# Reading a minibinder interface on DOPA 4,5-dioxygenase

The target is a DOPA 4,5-dioxygenase from Dikarya: MADPSLYTYPSPLKGYEDLPTLPDEKNDSGPNAKSYINPPSATKSSAYTQFPSPITNGTRGGFDIHIYFQQTSESQTTYAKQLHERIRREFPELRVYSLFERPIGPHPIGMFEVNVFTPEQFGAFVSWLVVWRGPLSALVHPNTGEDLRDHSQRATWLGQPFPLDLGLLRELTSKA

The starting design is a 64-residue, three-helix minibinder: RDLTEEELRIALELKRRFMELFEEAAEENGMTIDSFYAYIAENDPEFYDEFMRRLRELIRYLNR

This is the structural model for those sequences.
Amino acid sequence: MADPSLYTYPSPLKGYEDLPTLPDEKNDSGPNAKSYINPPSATKSSAYTQFPSPITNGTRGGFDIHIYFQQTSESQTTYAKQLHERIRREFPELRVYSLFERPIGPHPIGMFEVNVFTPEQFGAFVSWLVVWRGPLSALVHPNTGEDLRDHSQRATWLGQPFPLDLGLLRELTSKA
Amino acid sequence: RDLTEEELRIALELKRRFMELFEEAAEENGMTIDSFYAYIAENDPEFYDEFMRRLRELIRYLNR
């Protein structure tokens, strides 16, 4: 039987149910025109400095980014190698793994992996990657200790998504 | 297709060995399952290829 928890989500208002109704006022002019006037907060969200639970905040890395290329296409392989080099030059602080020119694990085509460790790195790298990924797709997934959920429910794609071999993750994360 | 008793035993043994090695790597070095697949594929490609073949056969058998 499929795991129903992969198809259900907690309310985004959990923990906020008893707060006063938000104001409906909007900005009249300037760069914020037509957007809501939000009540001020004494502190910024902790999400600016730490990944939200259950995403890890240690040396494991909060997110893995897998950049895919059709390894049988010379042009895609060349682009992937050039992008890999550019990432290493632009972001030497990130963990960047070797390119694989064949399927490895759940990944259906060639890919390489980059790890990001902080919200600042995530914001910088992901936005940069939107610009520089060219024809290549990227999978963005967190590390929470739930590998199957991280590669499915919690996955985000830049560009065309590819079907992952999730059976490999399901079998390895099951007991027995 | 059904696996023979020997094929099933081998697949389950390789799965167990792989997971033992992964759990050590995760505990000791913070390695992810993704990076561990890649690590084994680079450092012991013959084991990796046999493991992947057997694991995929096991998955198909269990899902029949």

The target site includes a histidine-lined pocket (His66, His107, His141, His151) with acidic Asp64 and Glu113 nearby, a stretch from Tyr97 to Pro106, and a helix carrying Leu168, Glu171 and Leu172. All structures and outcomes here are model predictions, so experiments might disagree.

Each candidate edits the running best. Edited residues belong to the binder, and the partners they touch belong to the target.

## Phe18Asn + Ser35Ile + Glu42Met

Q: Phe18 rests on target Leu172, Ser35 on Tyr97 and Glu42 on Phe100. Are these edits expected to be affinity-enhancing or affinity-reducing?

A: Expected to be strongly reducing. The model finds no reliable binding mode. Losing a hydrophobic contact and two polar side chains could all contribute.

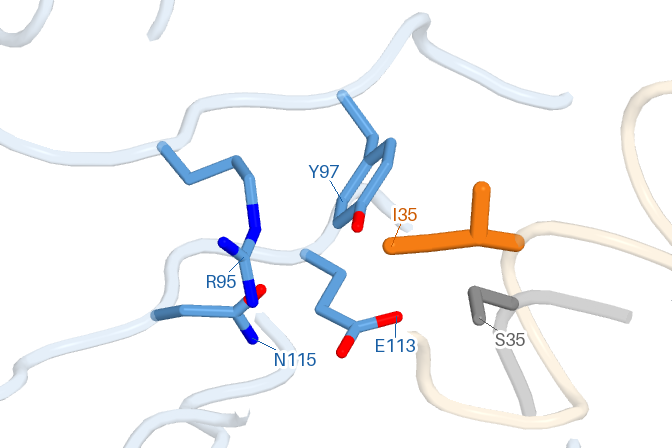
Ser35Ile overlaid on the earlier pose near Tyr97, Glu113 and Asn115, with the old side chain gray, the new orange and target residues blue. Each close-up shows one of several predicted models, with close polar atoms joined by dashes; only those that persist from model to model count as bonds in the text.

## Met19Ser + Glu42Gln + Leu58Gln

Q: Met19 contacts target Leu172, Glu42 contacts Phe100, and Leu58 grazes Glu171. Would these edits make the binder better?

A: Probably not; it looks worse. Its placement is uncertain, perhaps because two hydrophobic side chains become polar.

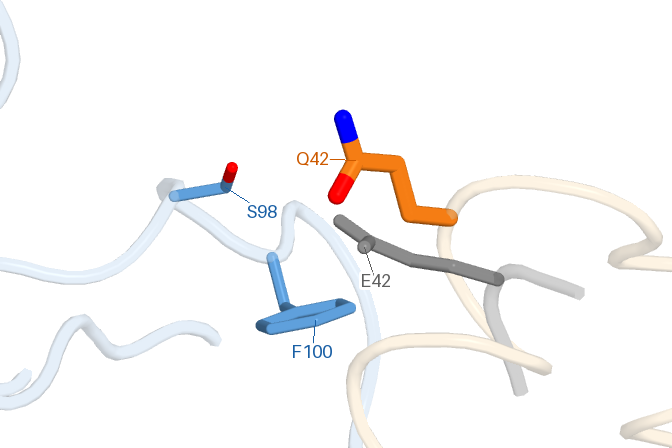
Glu42Gln overlaid on the earlier pose beside target Ser98 and Phe100.

## Ala38Gly + Leu62Arg

Q: Ala38 sits against target Phe100, while Leu62 only brushes Glu171. Is this variant a stronger or weaker binder than the running best?

A: Much stronger, by prediction, and it becomes the running best. Arg62 forms a salt bridge with Glu171 and hydrogen bonds to Ser174 and the Ala176 backbone, while Gly38 keeps little contact. Pairing opposite charges is a plausible reason, though neither edit appears alone.

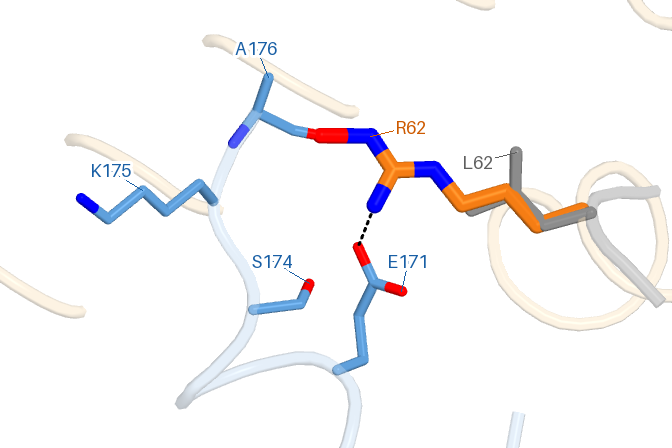
Leu62Arg with target Glu171, Ser174 and Ala176.

## Lys15Leu + Glu27Leu + Glu28Phe + Tyr48Phe

Q: Lys15 pairs with target Glu171, and Tyr48 touches Ile104 and hydrogen bonds to the Gly105 backbone. Neither glutamate has a lasting partner. Should these edits enhance or reduce affinity?

A: Expected to reduce it sharply. No dependable pose emerges, possibly because leucine cannot form the salt bridge and phenylalanine lacks tyrosine's hydroxyl.

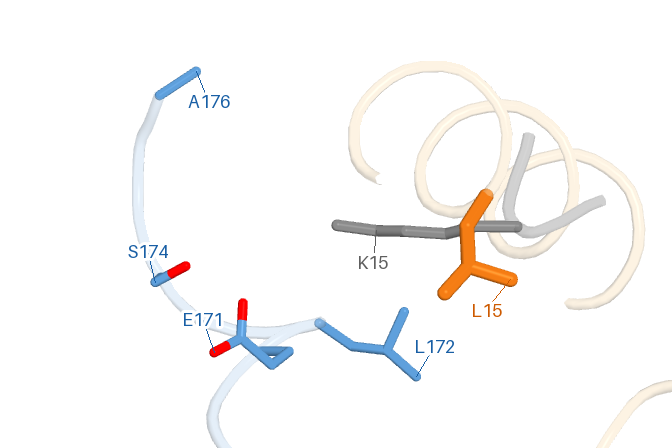
Lys15Leu with target Glu171, Leu172 and Ser174.

## Met52Glu + Leu55Lys

Q: Met52 lies against target Gly105 and Leu168, and Leu55 against Leu168, Glu171 and Leu172. Would this pair improve the binder?

A: Probably not; it looks far worse. Glu52 hardly reaches its partners, and Lys55 loses Leu172. Charged groups likely make poor cover for the target's leucines.

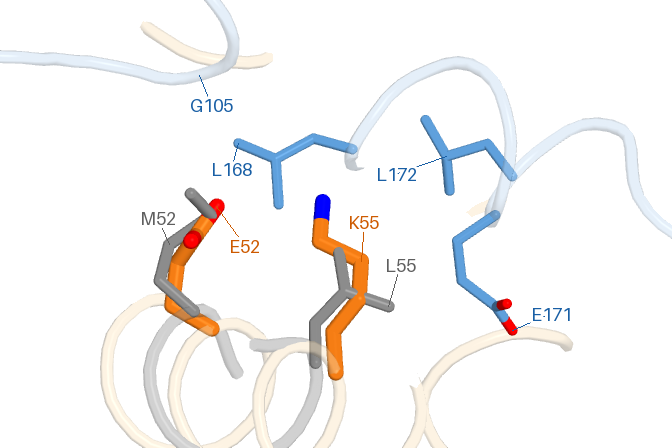
Met52Glu + Leu55Lys with target Gly105, Leu168, Glu171 and Leu172.

## Leu12Glu + Glu27Lys + Gly30Ala + Asp34Glu

Q: Asp34 hydrogen bonds to target His66, His141 and His151, close to Asp64. Leu12 and Gly30 make glancing contacts, and Glu27 none that persist. Does this variant bind more strongly or more weakly?

A: Neither; it is predicted to be about on par and is not kept. Glu34 bonds to His107 instead but sits near both Asp64 and Glu113. Ala30 meets Arg60, while Glu12 approaches the like-charged Glu171. Gains and costs may cancel.

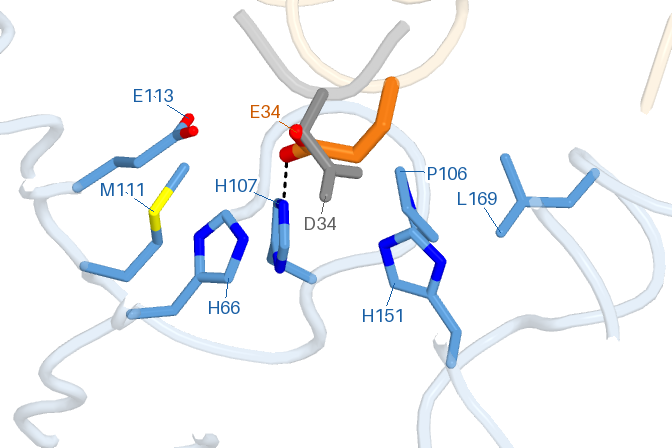
Asp34Glu with target His66, His107, Glu113 and His151.

## Met19Phe + Glu42Gln + Phe51Leu + Arg62Tyr

Q: Met19 and, faintly, Phe51 touch target Leu172. Glu42 bonds to Ser98, and Arg62 pairs with Glu171. Are these edits likely to enhance or reduce affinity?

A: Expected to reduce it greatly. Tyr62 has no stable partner, Gln42 drops the Ser98 bond, and Phe19 shifts to Ser174 and Lys175. The missing salt bridge is one likely cost.

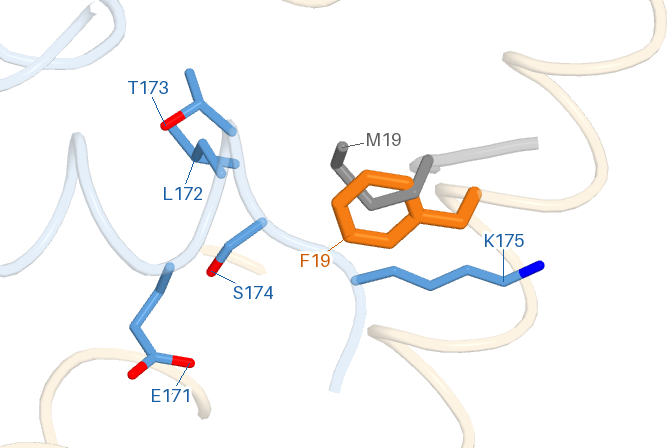
Met19Phe with target Leu172, Ser174 and Lys175.

## Asp34Tyr + Asp49Gln

Q: Asp34 bonds to the target's histidines, and Asp49 forms a salt bridge with Arg102. Would these edits make a better binder?

A: Probably not; it looks much worse. Tyr34 presses against the histidines without hydrogen bonding, and Gln49 loses Arg102. Extra bulk apparently cannot replace these polar links.

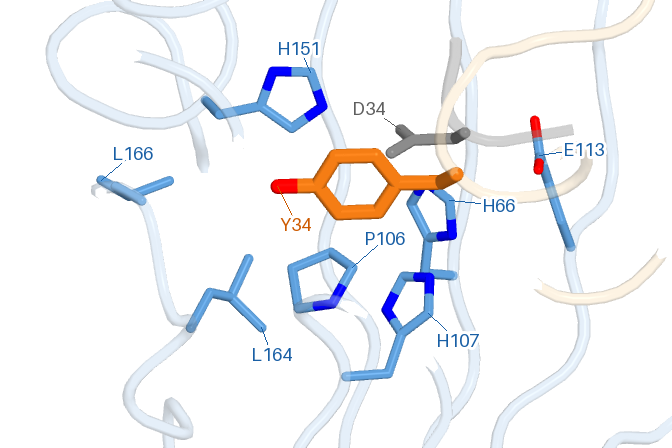
Asp34Tyr with target His66, Pro106, His107 and His151.

## Tyr48Phe + Leu55Gly

Q: Tyr48 bonds to the target's Gly105 backbone, and Leu55 covers Leu168 and Leu172. Is this variant stronger or weaker than the running best?

A: Predicted to be far weaker, with no convincing pose. The hydroxyl is gone again, and glycine both removes hydrophobic contact and tends to loosen helices.

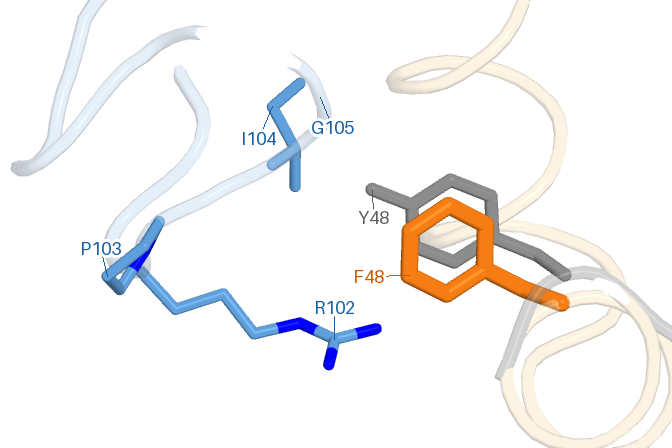
Tyr48Phe with target Arg102, Ile104 and Gly105.

## Glu28Phe + Ile33Phe

Q: Glu28 has no regular partner, while Ile33 touches target Asp147, Leu169 and Leu172. Is this pair expected to enhance or reduce affinity?

A: Expected to reduce it. Phe33 keeps the same partners and Phe28 gains none, so the contacts do not explain the decline.

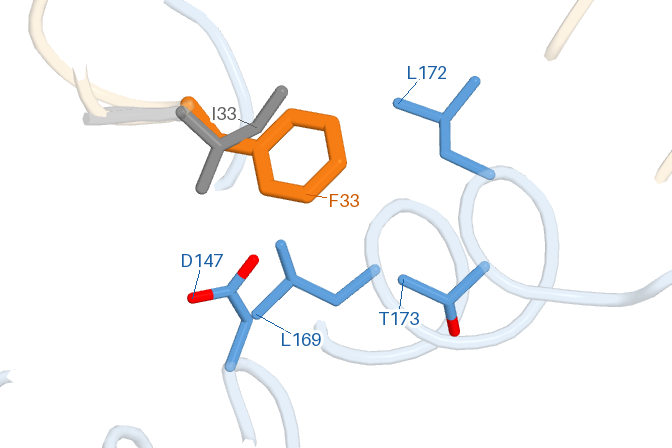
Ile33Phe with target Asp147, Leu169 and Leu172.

## Asp34Asn + Ser35Gln + Tyr37Phe

Q: Asp34 sits among the target's histidines near Asp64, Ser35 bonds to Tyr97, and Tyr37 contacts Gly105, Pro106 and Leu172. Would this trio make the binder better?

A: Probably, yes, and it becomes the running best. Asn34 bonds to His107 and His151, Gln35 adds bonds to Glu113 and Asn115, and Phe37 keeps tyrosine's partners. Less charge repulsion and glutamine's longer reach may both help.

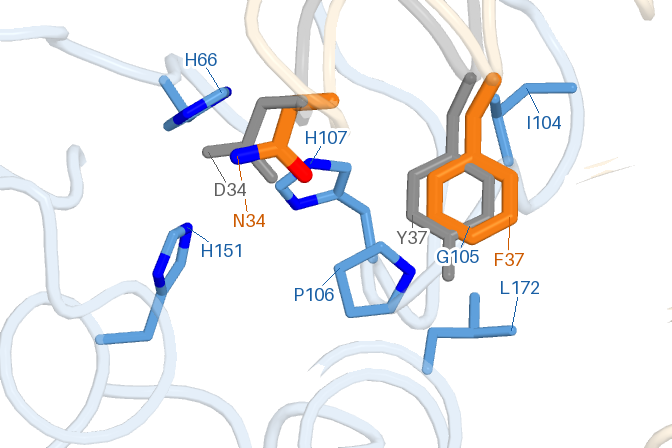
Asp34Asn + Tyr37Phe with target Pro106, His107, His151 and Leu172.

## Glu42Ile + Leu58Trp

Q: Glu42 bonds to target Ser98 and leans on Phe100, while Leu58 skims Glu171. Does this variant bind more strongly or more weakly?

A: Much more weakly, the model suggests, and it cannot be placed with confidence. Isoleucine's side chain cannot hydrogen bond, and tryptophan may crowd its neighbors.

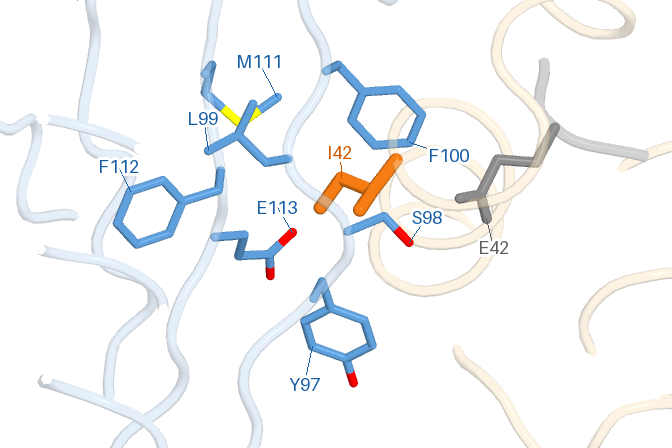
Glu42Ile overlaid on the earlier pose beside target Ser98 and Phe100.

## Phe18Tyr + Asn34Ala + Asp49Arg + Arg56Lys

Q: Phe18 grazes target Leu172, and Asn34 bonds to His107 and His151. Asp49 pairs with Arg102, and Arg56 with Asp165. Should these edits enhance or reduce affinity?

A: Expected to reduce it heavily, leaving no trustworthy pose. Alanine cannot keep the histidine bonds, and Arg49 would face another positive charge, so either could be responsible.

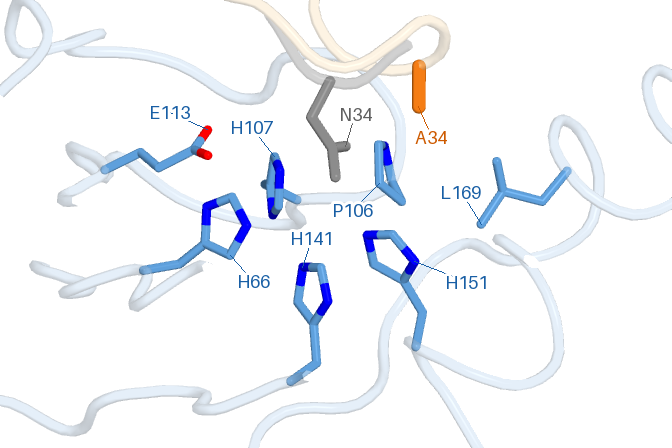
Asn34Ala with target His66, His107 and His151.

## Asn34Ser + Gly38Met + Glu42Phe

Q: Asn34 bonds to two target histidines, Gly38 lies just off Phe100, and Glu42 bonds to Ser98. Would these edits improve the binder?

A: Probably not; it looks far worse. Met38 and Phe42 both contact Phe100, but the Ser98 bond disappears and Ser34 leaves the histidines. Added bulk may displace this helix, since binder Ile33, Gln35 and Phe37 also lose contacts.

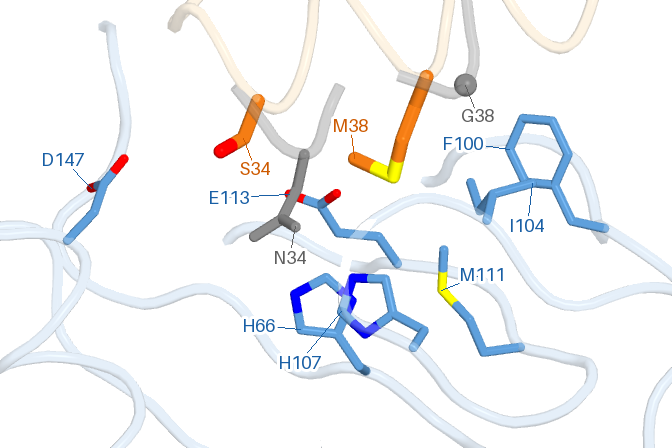
Asn34Ser + Gly38Met with target His66, Phe100, His107 and Met111.

## Ala41Gly + Leu55Val

Q: Ala41 brushes target Arg102 and Ile104, and Leu55 covers Leu168 and Leu172. Is this variant stronger or weaker than the running best?

A: Neither; predicted binding is about level, and the running best stays. Val55 makes little contact, but binder Phe37 picks up Leu168 and Phe51 picks up Leu172. Neighbors may compensate for a smaller side chain that remains hydrophobic.

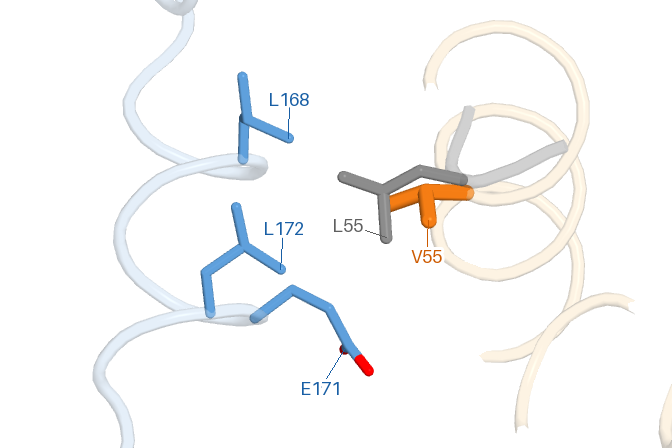
Leu55Val with target Leu168, Glu171 and Leu172.

## Asp2Arg + Glu23Ala + Ala26Lys + Arg64Gln

Q: None of these residues consistently touches the target. Are the edits expected to be affinity-enhancing or affinity-reducing?

A: Expected to be enhancing, and all four carry forward. The new residues stay off the interface, though binder Gln35 gains a bond to target Arg60, Phe51 meets Leu172 and Met52 meets Gly105. Any effect seems indirect, perhaps through overall charge or helix stability.

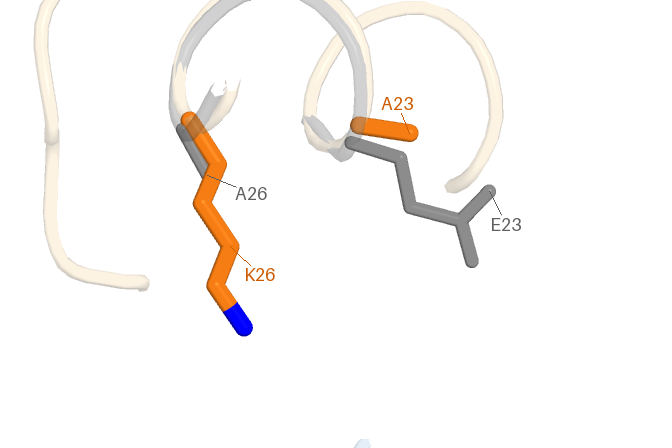
Glu23Ala + Ala26Lys, with no target residue close enough to draw.

## Glu42Arg + Arg62Asn

Q: Glu42 contacts target Ser98 and Phe100, and Arg62 pairs with Glu171. Would this pair make the binder better?

A: Probably not; it looks worse. Arg42 keeps both partners, while Asn62 trades the salt bridge for a hydrogen bond. Losing that charge pair may matter, as suspected with Tyr62.

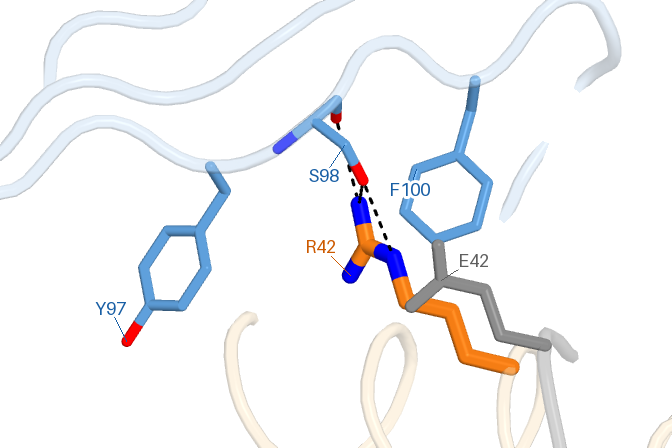
Glu42Arg with target Tyr97, Ser98 and Phe100.

## Ile33Leu + Asn34Asp

Q: Ile33 touches target Leu172 and Thr173, and Asn34 bonds to His107 and His151. Does this variant bind more strongly or more weakly?

A: More weakly, by prediction. Leu33 loses Thr173, and Asp34 bonds to three histidines but brings negative charge near Asp64 and Glu113. Repulsion may outweigh the extra bond.

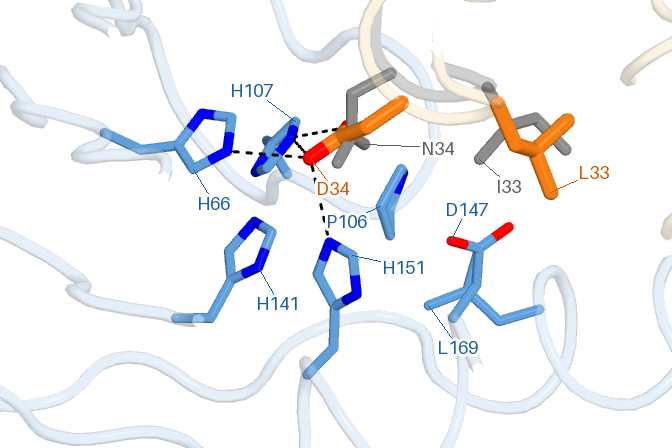
Ile33Leu + Asn34Asp with target His66, His107 and His151.

## The overall best design

The final sequence is: RRLTEEELRIALELKRRFMELFAEAKEENGMTINQFFGYIAENDPEFYDEFMRRLRELIRYRNQ

It carries Asp2Arg + Glu23Ala + Ala26Lys + Asp34Asn + Ser35Gln + Tyr37Phe + Ala38Gly + Leu62Arg + Arg64Gln. It is predicted to bind far better than the start, with a confidently modelled interface.

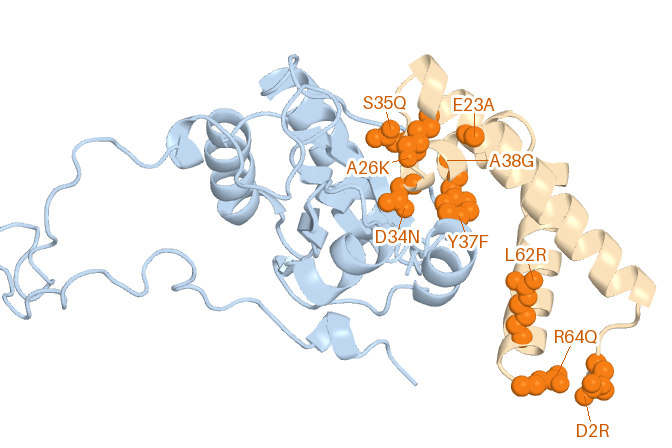
The final complex, target pale blue and binder pale orange, with side chains that differ from the start as orange spheres.

## What this target wants

Every candidate combines edits, so preferences at single positions are inferences. The predictions favor hydrophobic cover for target Leu168 and Leu172, supplied by binder positions 18, 19, 33, 37, 51, 52 and 55. Around that patch they favor complementary charges: binder Lys15 and Arg62 for target Glu171, binder Asp49 for target Arg102, and binder Arg56 for target Asp165.

At the histidine pocket, they favor a neutral amide, binder Asn34, with Gln35 reaching target Tyr97, Glu113 and Asn115. They also favor keeping binder position 38 small, Glu42 bonded to target Ser98, and Tyr48 bonded to the target's Gly105 backbone.

The changes they suggest avoiding are charges on the leucine patch, glycine at binder position 55, broken salt bridges, and any residue at binder position 34 that gives up hydrogen bonding to the histidines.